Scientist: The target is a ClpS core domain-containing adaptor protein from Amycolatopsis, possibly just one domain of it: MEEERPWAVIVHNDDVNTFVGVGYVVHTVFGLPLDRAAELVRDVHTTGEALLTWCAGREQAEELVSRFQVWGIRATVRGSAHA

The starting binder is an antibody Fv: VH: QVQLQESGPGLVKPSETLSLTCTVSGGSIDSDIDYWGWIRQPPGKGLEWIGSILFKVLTIYNPSLKSRVTISVDTSKNQFSLKMNSMTAADTAVYYCARVELKILLGERGKVVSVLEYWGQGTLVTVSS VL: QSALTQPPSVSGAPGQRVAISCTGSSANVGGGLIVHWYQQLPRTAPKLLIYGNSNRPSGVPDRFSGSQSGTSASLVITGLQPEDEADYFCQSLLNNSDNTVFGTGTKVTVL

Here is the predicted structure of the unmutated complex.
Amino acid sequence: MEEERPWAVIVHNDDVNTFVGVGYVVHTVFGLPLDRAAELVRDVHTTGEALLTWCAGREQAEELVSRFQVWGIRATVRGSAHA
Amino acid sequence: QVQLQESGPGLVKPSETLSLTCTVSGGSIDSDIDYWGWIRQPPGKGLEWIGSILFKVLTIYNPSLKSRVTISVDTSKNQFSLKMNSMTAADTAVYYCARVELKILLGERGKVVSVLEYWGQGTLVTVSS
Amino acid sequence: QSALTQPPSVSGAPGQRVAISCTGSSANVGGGLIVHWYQQLPRTAPKLLIYGNSNRPSGVPDRFSGSQSGTSASLVITGLQPEDEADYFCQSLLNNSDNTVFGTGTKVTVL
Repeated sequence: MEEERPWAVIVHNDDVNTFVGVGYVVHTVFGLPLDRAAELVRDVHTTGEALLTWCAGREQAEELVSRFQVWGIRATVRGSAHA
Repeated sequence: QVQLQESGPGLVKPSETLSLTCTVSGGSIDSDIDYWGWIRQPPGKGLEWIGSILFKVLTIYNPSLKSRVTISVDTSKNQFSLKMNSMTAADTAVYYCARVELKILLGERGKVVSVLEYWGQGTLVTVSS
Repeated sequence: QSALTQPPSVSGAPGQRVAISCTGSSANVGGGLIVHWYQQLPRTAPKLLIYGNSNRPSGVPDRFSGSQSGTSASLVITGLQPEDEADYFCQSLLNNSDNTVFGTGTKVTVL
């Protein structure tokens, strides 16, 4: 059974954090597998942003964003383009 | 304790490629997000960072050396390597491998910094015309 | 702009205080200057001495301390001892990149 998850958490490139620092936080603090963390860091470097995850509720997505802000990492909530 | 040991030729001819290997013991190159770096020091001079590799694949190079440097990892041998093309006399130096350690600074918000905590003993590479 | 600037040398008698400056005009990694310090004894690899401006790793004597203000950082050695005779390097990141840059180095001489 698949749940609808219309709320994306997007991690953005910024001029404050190093790519190594972002990689550490997503892997060690947020528990992404190491290969996913490396992929996310590469995508932020090359395209300016990367998808962290989808959430079913907006409040859940906003909570994740606030946790990134504790680390000074720019993140946003983005609704589905068709929502 | 993590220990690092450089190996490779001590003498390289001009225009040839330097190939150095760092063997890691007392820890796994594949077990953490800590990353690995190469630093060099010409005799009697200061330290110059060459480059680093993290997550086994993401490399970051000194812009002044980027065009001729490659860093790679061999997890099966617990090793990482440096290749540097087009060597000249100016490249004569002691070459160090290092493990870059991530530290958290406590303050109003978390801040992650990277430090060169574990160093190899260094290996002298001479480029002789 | 290649490196953080340090005095080439400082000296002091045993028991005295010496200070080493590390000055950068563009050595920021967003939100301020963060500097690490390394001690290099003769014919040895550098050893981490201070990280994040002021933190001492386990095993570093408390006579070593660090601080930062503006675009400059300082390493202070109090109670100077003969074994402190070494080269000292500061290290930070170049601009908002992951590129590592070292200071020009300071030789500490114990008189």

How does it sit, numbering each chain sequentially?

Colleague: The heavy-chain loops cover a largely hydrophobic, helical patch including target V20, Y24, L34 and W71. Light-chain CDR3 meets target D15, T18, F19 and V20. These structures and all the binding effects we discuss are computed, not measured.

Scientist: Does heavy-chain V to Y at position 112 sacrifice binding strength?

Colleague: The valine nestles against target G21, Y24 and W71. Yes, predicted strength falls, so the starting design remains the incumbent. Tyrosine has no reliable placement, but is probably too bulky here.

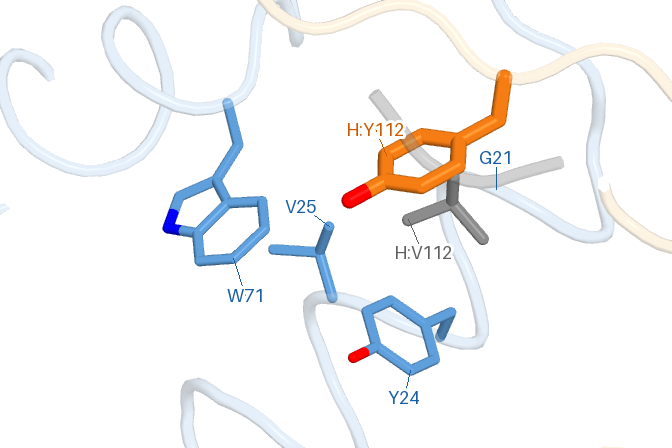
Heavy-chain V to Y at position 112 near target G21, Y24 and W71, with the old side chain gray, the new orange and target residues blue. Here and below, any dashes link polar atoms that lie close in one sampled model; the discussion ignores those that don't recur across predictions.

Scientist: Does binding survive light-chain V to I at position 29 intact?

Colleague: That valine makes no consistent target contact. Yes, predicted binding is about the same, and the incumbent stays. Isoleucine also sits clear, which likely explains the tolerance.

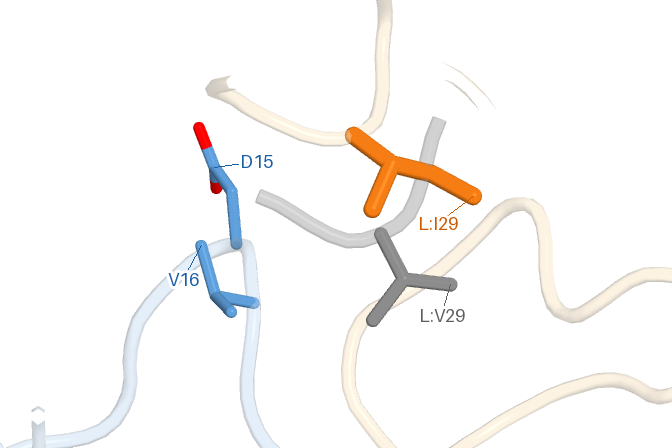
Light-chain V to I at position 29, overlaid, with target D15 and V16.

Scientist: True or false: heavy-chain L to M at position 102 changes binding very little.

Colleague: The leucine rests on target V20 and Y24. True, as predicted, so leucine stays. Methionine's placement is uncertain, though its similar size and hydrophobicity may suffice.

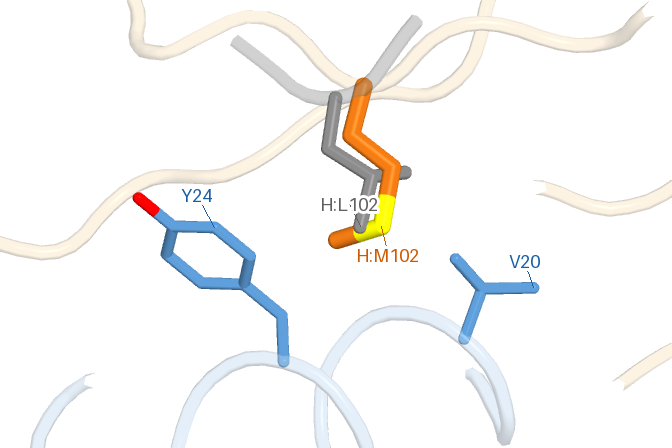
Heavy-chain L to M at position 102 near target V20 and Y24.

Scientist: Take heavy-chain D to Y at position 32, L to W at 54 and L to V at 102, with light-chain D to Y at 98. Is strength sacrificed?

Colleague: Heavy-chain D32 grazes target L34; heavy-chain L54 and L102 meet target V20, the latter also Y24. Light-chain D98 touches target T18 and F19 and hydrogen-bonds to the backbone of F19 and V20. Yes, modelled binding weakens, and the edits are dropped. The pose is unclear; losing those hydrogen bonds is one possible cause.

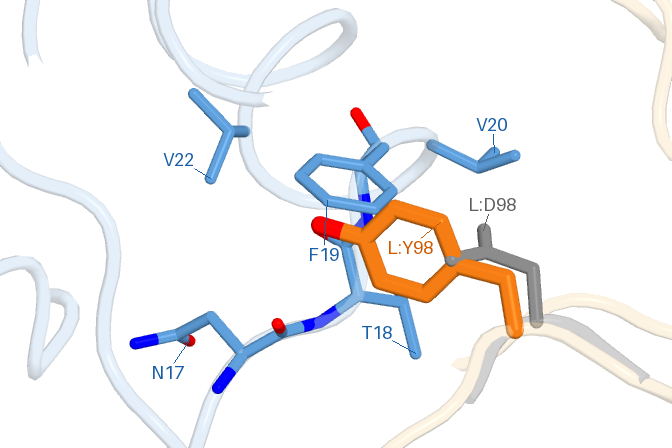
Light-chain D to Y at position 98, overlaid, near target T18, F19 and V20.

Scientist: Does binding survive heavy-chain L to N at position 58?

Colleague: The leucine leans on target V41. No, it is predicted to weaken, so leucine stays. No dependable pose emerges, but polar asparagine plausibly suits that hydrophobic neighbour poorly.

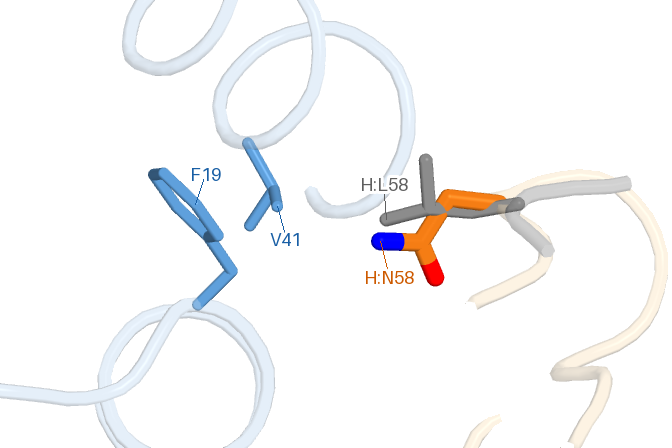
Heavy-chain L to N at position 58, overlaid, near target F19 and V41.

Scientist: True or false: heavy-chain Y to I at position 35 with light-chain L to V at 93 changes little.

Colleague: The originals touch target V20 and T18, respectively. True, in the predictions, and neither edit is kept. Both replacements retain those contacts, suggesting smaller hydrophobic groups are adequate.

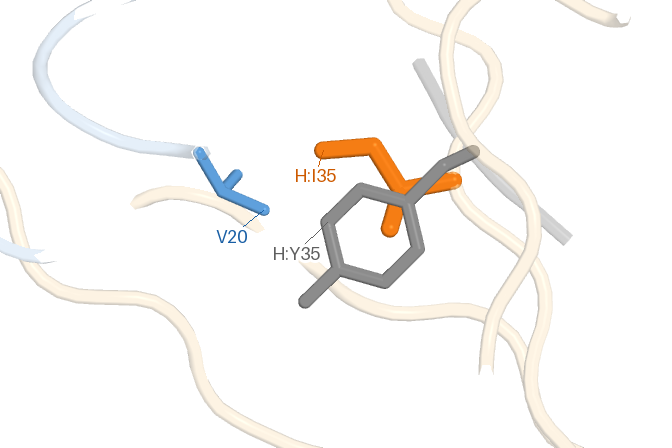
Heavy-chain Y to I at position 35 near target V20.

Scientist: Do light-chain V to W at position 29 and D to K at 98 sacrifice strength?

Colleague: The valine lies off the interface, while the aspartate bonds to the backbone of target F19 and V20. Yes, expected strength drops, and the incumbent stands. The geometry is unresolved, but lysine's side chain cannot accept those hydrogen bonds, and tryptophan might disturb its own loop.

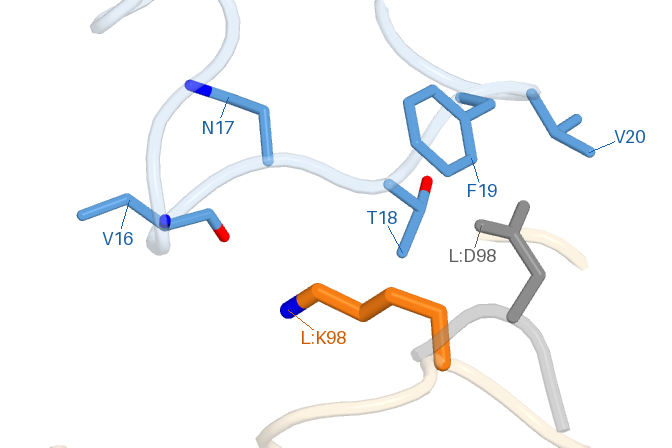
Light-chain D to K at position 98, overlaid, near target T18, F19 and V20.

Scientist: Does binding survive heavy-chain F to L at position 55, plus light-chain V to F at 29, N to K at 96 and D to I at 98?

Colleague: Heavy-chain F55 covers target G23, L34, A37 and A38. Light-chain V29 sits clear, N96 meets target D15, and D98 holds the target backbone. No, computed binding weakens, so nothing carries forward. Without a trustworthy pose, the aspartate's loss is only a recurring suspect.

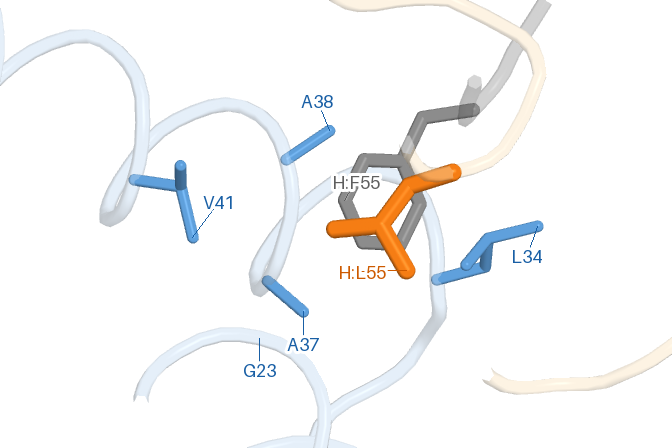
Heavy-chain F to L at position 55 near target G23, L34, A37 and A38.

Scientist: True or false: heavy-chain D to S at position 32 with G to R at 110 changes little.

Colleague: The aspartate brushes target L34, and the glycine shares a backbone hydrogen bond with target V70. False; predicted binding improves greatly, making this the incumbent. Serine still brushes target L34. Arginine keeps the backbone bond and adds packing against target V70 and W71, although heavy-chain L54 leaves target V20. Arginine's long hydrocarbon stem plausibly supplies the gain, but neither edit appears alone.

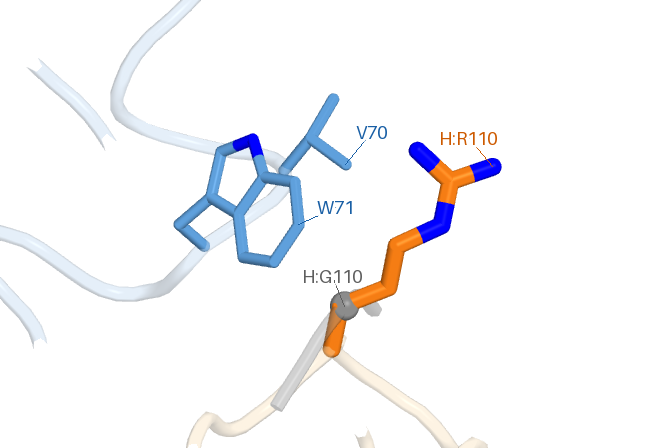
Heavy-chain G to R at position 110 near target V70 and W71.

Scientist: Do heavy-chain S to W at position 32 and F to S at 55 sacrifice strength?

Colleague: The serine skims target L34; the phenylalanine now covers target G23, L34, A38 and V41. No, predicted strength is roughly preserved, and the incumbent stays. Tryptophan reaches target G23, Y24, H27 and L34, while heavy-chain S55 disengages and heavy-chain I33 loses target Y24 and H27. One aromatic ring may compensate for the other.

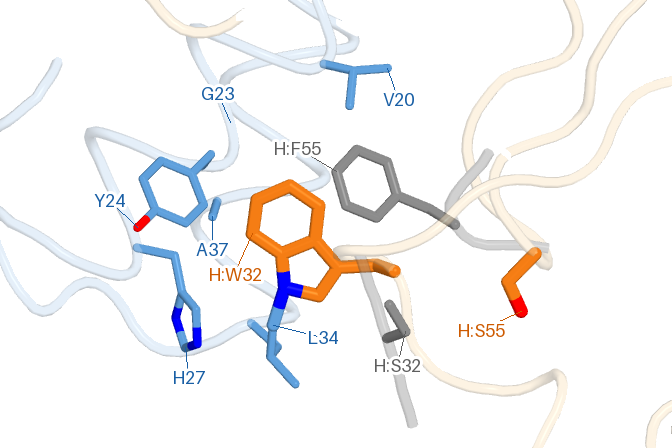
Heavy-chain S to W at position 32 and F to S at 55, overlaid, near target G23, Y24, H27 and L34.

Scientist: Does binding survive heavy-chain S to Y at position 31, I to L at 104, K to D at 111 and V to T at 112?

Colleague: The serine has no stable contact, and the lysine hydrogen-bonds to target V16's backbone. The isoleucine and valine press on target Y24 and W71, the valine also on G21. No, predicted binding weakens sharply, and the step is discarded. Its pose is uncertain; a hydroxyl in the aromatic patch or the charge reversal could be responsible.

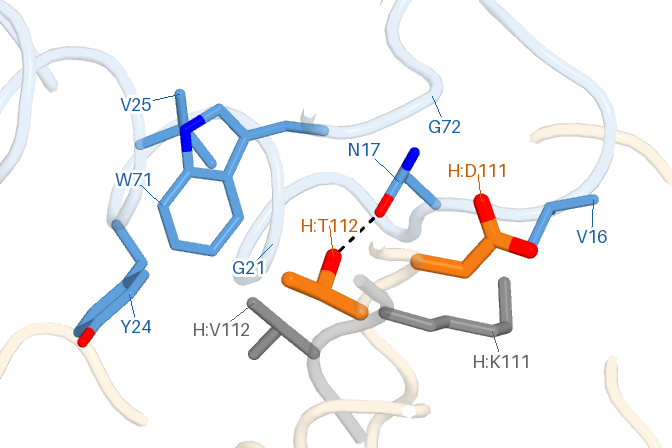
Heavy-chain V to T at position 112 and K to D at 111 near target V16, G21, Y24 and W71.

Scientist: True or false: heavy-chain R to P at position 109 changes little.

Colleague: The arginine currently touches target G72. False; modelled binding improves, and proline joins the incumbent. It contacts both target W71 and G72. Its ring probably suits the tryptophan surface and may stiffen the loop.

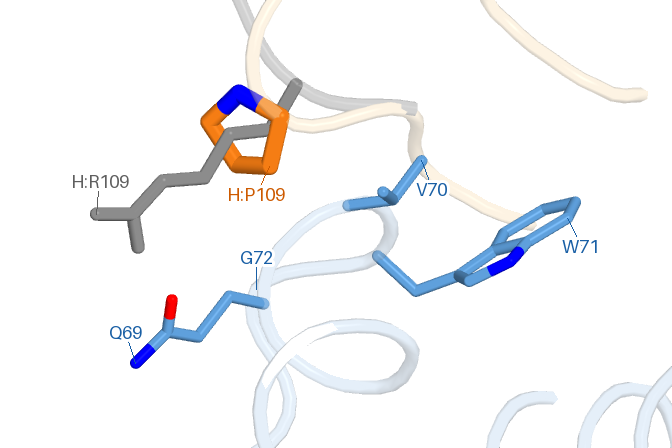
Heavy-chain R to P at position 109 near target W71 and G72.

Scientist: Take heavy-chain I to F at position 60 and K to R at 111, with light-chain G to A at 31 and L to T at 93. Is strength sacrificed?

Colleague: The isoleucine and glycine lack regular contacts; the lysine grazes target V16, and the leucine target T18. No, predicted strength improves, and all four carry forward. Phenylalanine settles against target F19 and V20. Arginine lightly touches target V16, N17, W71 and G72, alanine target V16, and threonine target T18. Light-chain N95 gains hydrogen bonds to the backbone of target D15 and V16, and heavy-chain F55 regains target A37. The added packing and bonds may both help, but credit cannot be apportioned.

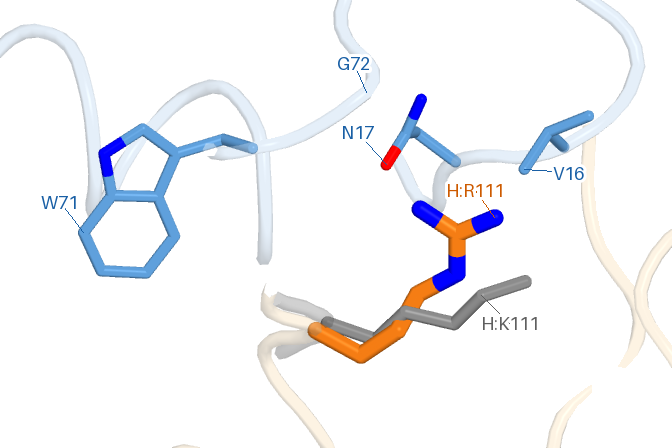
Heavy-chain K to R at position 111 near target V16, N17, W71 and G72.

Scientist: Does binding survive heavy-chain I to K at position 33, L to M at 102 and S to R at 114, plus light-chain N to Y at 95?

Colleague: In order, the originals brush target H27 and L34, cover V20 and Y24, graze V20, and bond to the D15 and V16 backbone. No, expected binding is far weaker, so the incumbent holds. Lysine skims target T28, methionine and arginine keep their predecessors' contacts, and tyrosine shifts to target D14 and D15. Heavy-chain S32 and F55 gain target H27, but F55 loses target A37 and A38, and heavy-chain I104 loses target Y24. The new charges may unsettle hydrophobic packing; methionine alone seems tolerated.

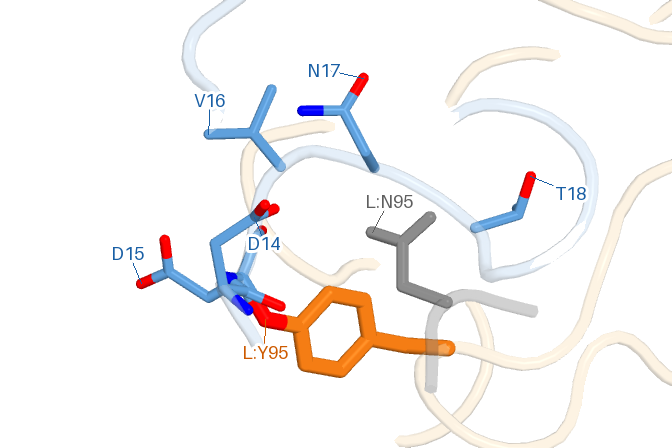
Light-chain N to Y at position 95 near target D14, D15 and V16.

Scientist: True or false: heavy-chain L to Y at position 58 and F to V at 60, with light-chain N to E at 96 and D to M at 98, change little.

Colleague: The leucine meets target A38 and V41, and the phenylalanine target F19 and V20. The asparagine hydrogen-bonds to target D15, and the aspartate to the target backbone. False; predicted binding deteriorates severely, and none is kept. Tyrosine moves to target R42 and H45, valine loses contact, and glutamate approaches the likewise negative target D15. Methionine touches target F19 and V20 without hydrogen bonds. Repulsion, lost bonds and reduced packing probably combine.

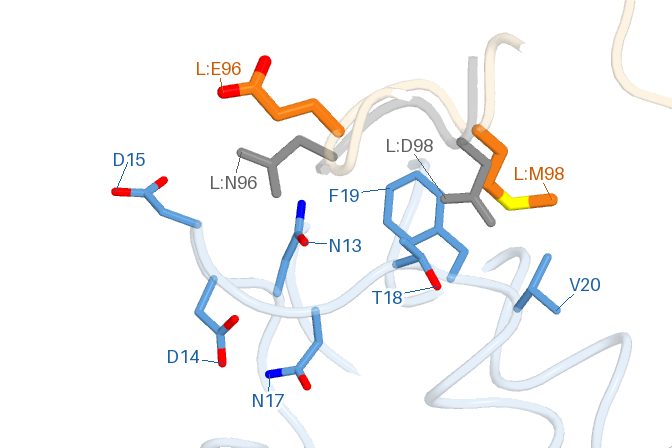
Light-chain N to E at position 96 and D to M at 98 near target D15, F19 and V20.

Scientist: Which design comes out best?

Colleague: The incumbent carrying heavy-chain S32, F60, P109, R110 and R111 with light-chain A31 and T93, predicted to bind far better than the start: VH: QVQLQESGPGLVKPSETLSLTCTVSGGSIDSSIDYWGWIRQPPGKGLEWIGSILFKVLTFYNPSLKSRVTISVDTSKNQFSLKMNSMTAADTAVYYCARVELKILLGEPRRVVSVLEYWGQGTLVTVSS VL: QSALTQPPSVSGAPGQRVAISCTGSSANVGAGLIVHWYQQLPRTAPKLLIYGNSNRPSGVPDRFSGSQSGTSASLVITGLQPEDEADYFCQSTLNNSDNTVFGTGTKVTVL

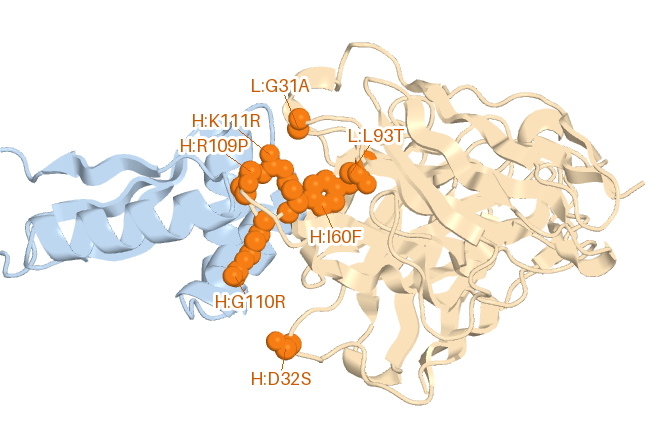
The final complex, with the target pale blue, the binder pale orange and changed side chains as orange spheres.

Scientist: What does this target want from a binder?

Colleague: The predictions favor hydrophobic cover over its helices: aromatic heavy-chain F55 and F60, and aliphatic heavy-chain L58, L102, I104 and V112. Around target V70 and W71, they favor heavy-chain proline at 109 and probably a long side chain at 110. The target's D15 to V20 stretch appears to suit compact hydrogen-bonding partners, light-chain N95, N96 and D98, though that evidence comes from combined edits. Avoid bulk at heavy-chain 112 and a small polar residue at heavy-chain 58, and, more tentatively, negative charge beside target D15, new charges on the hydrophobic patch, and replacing light-chain D98.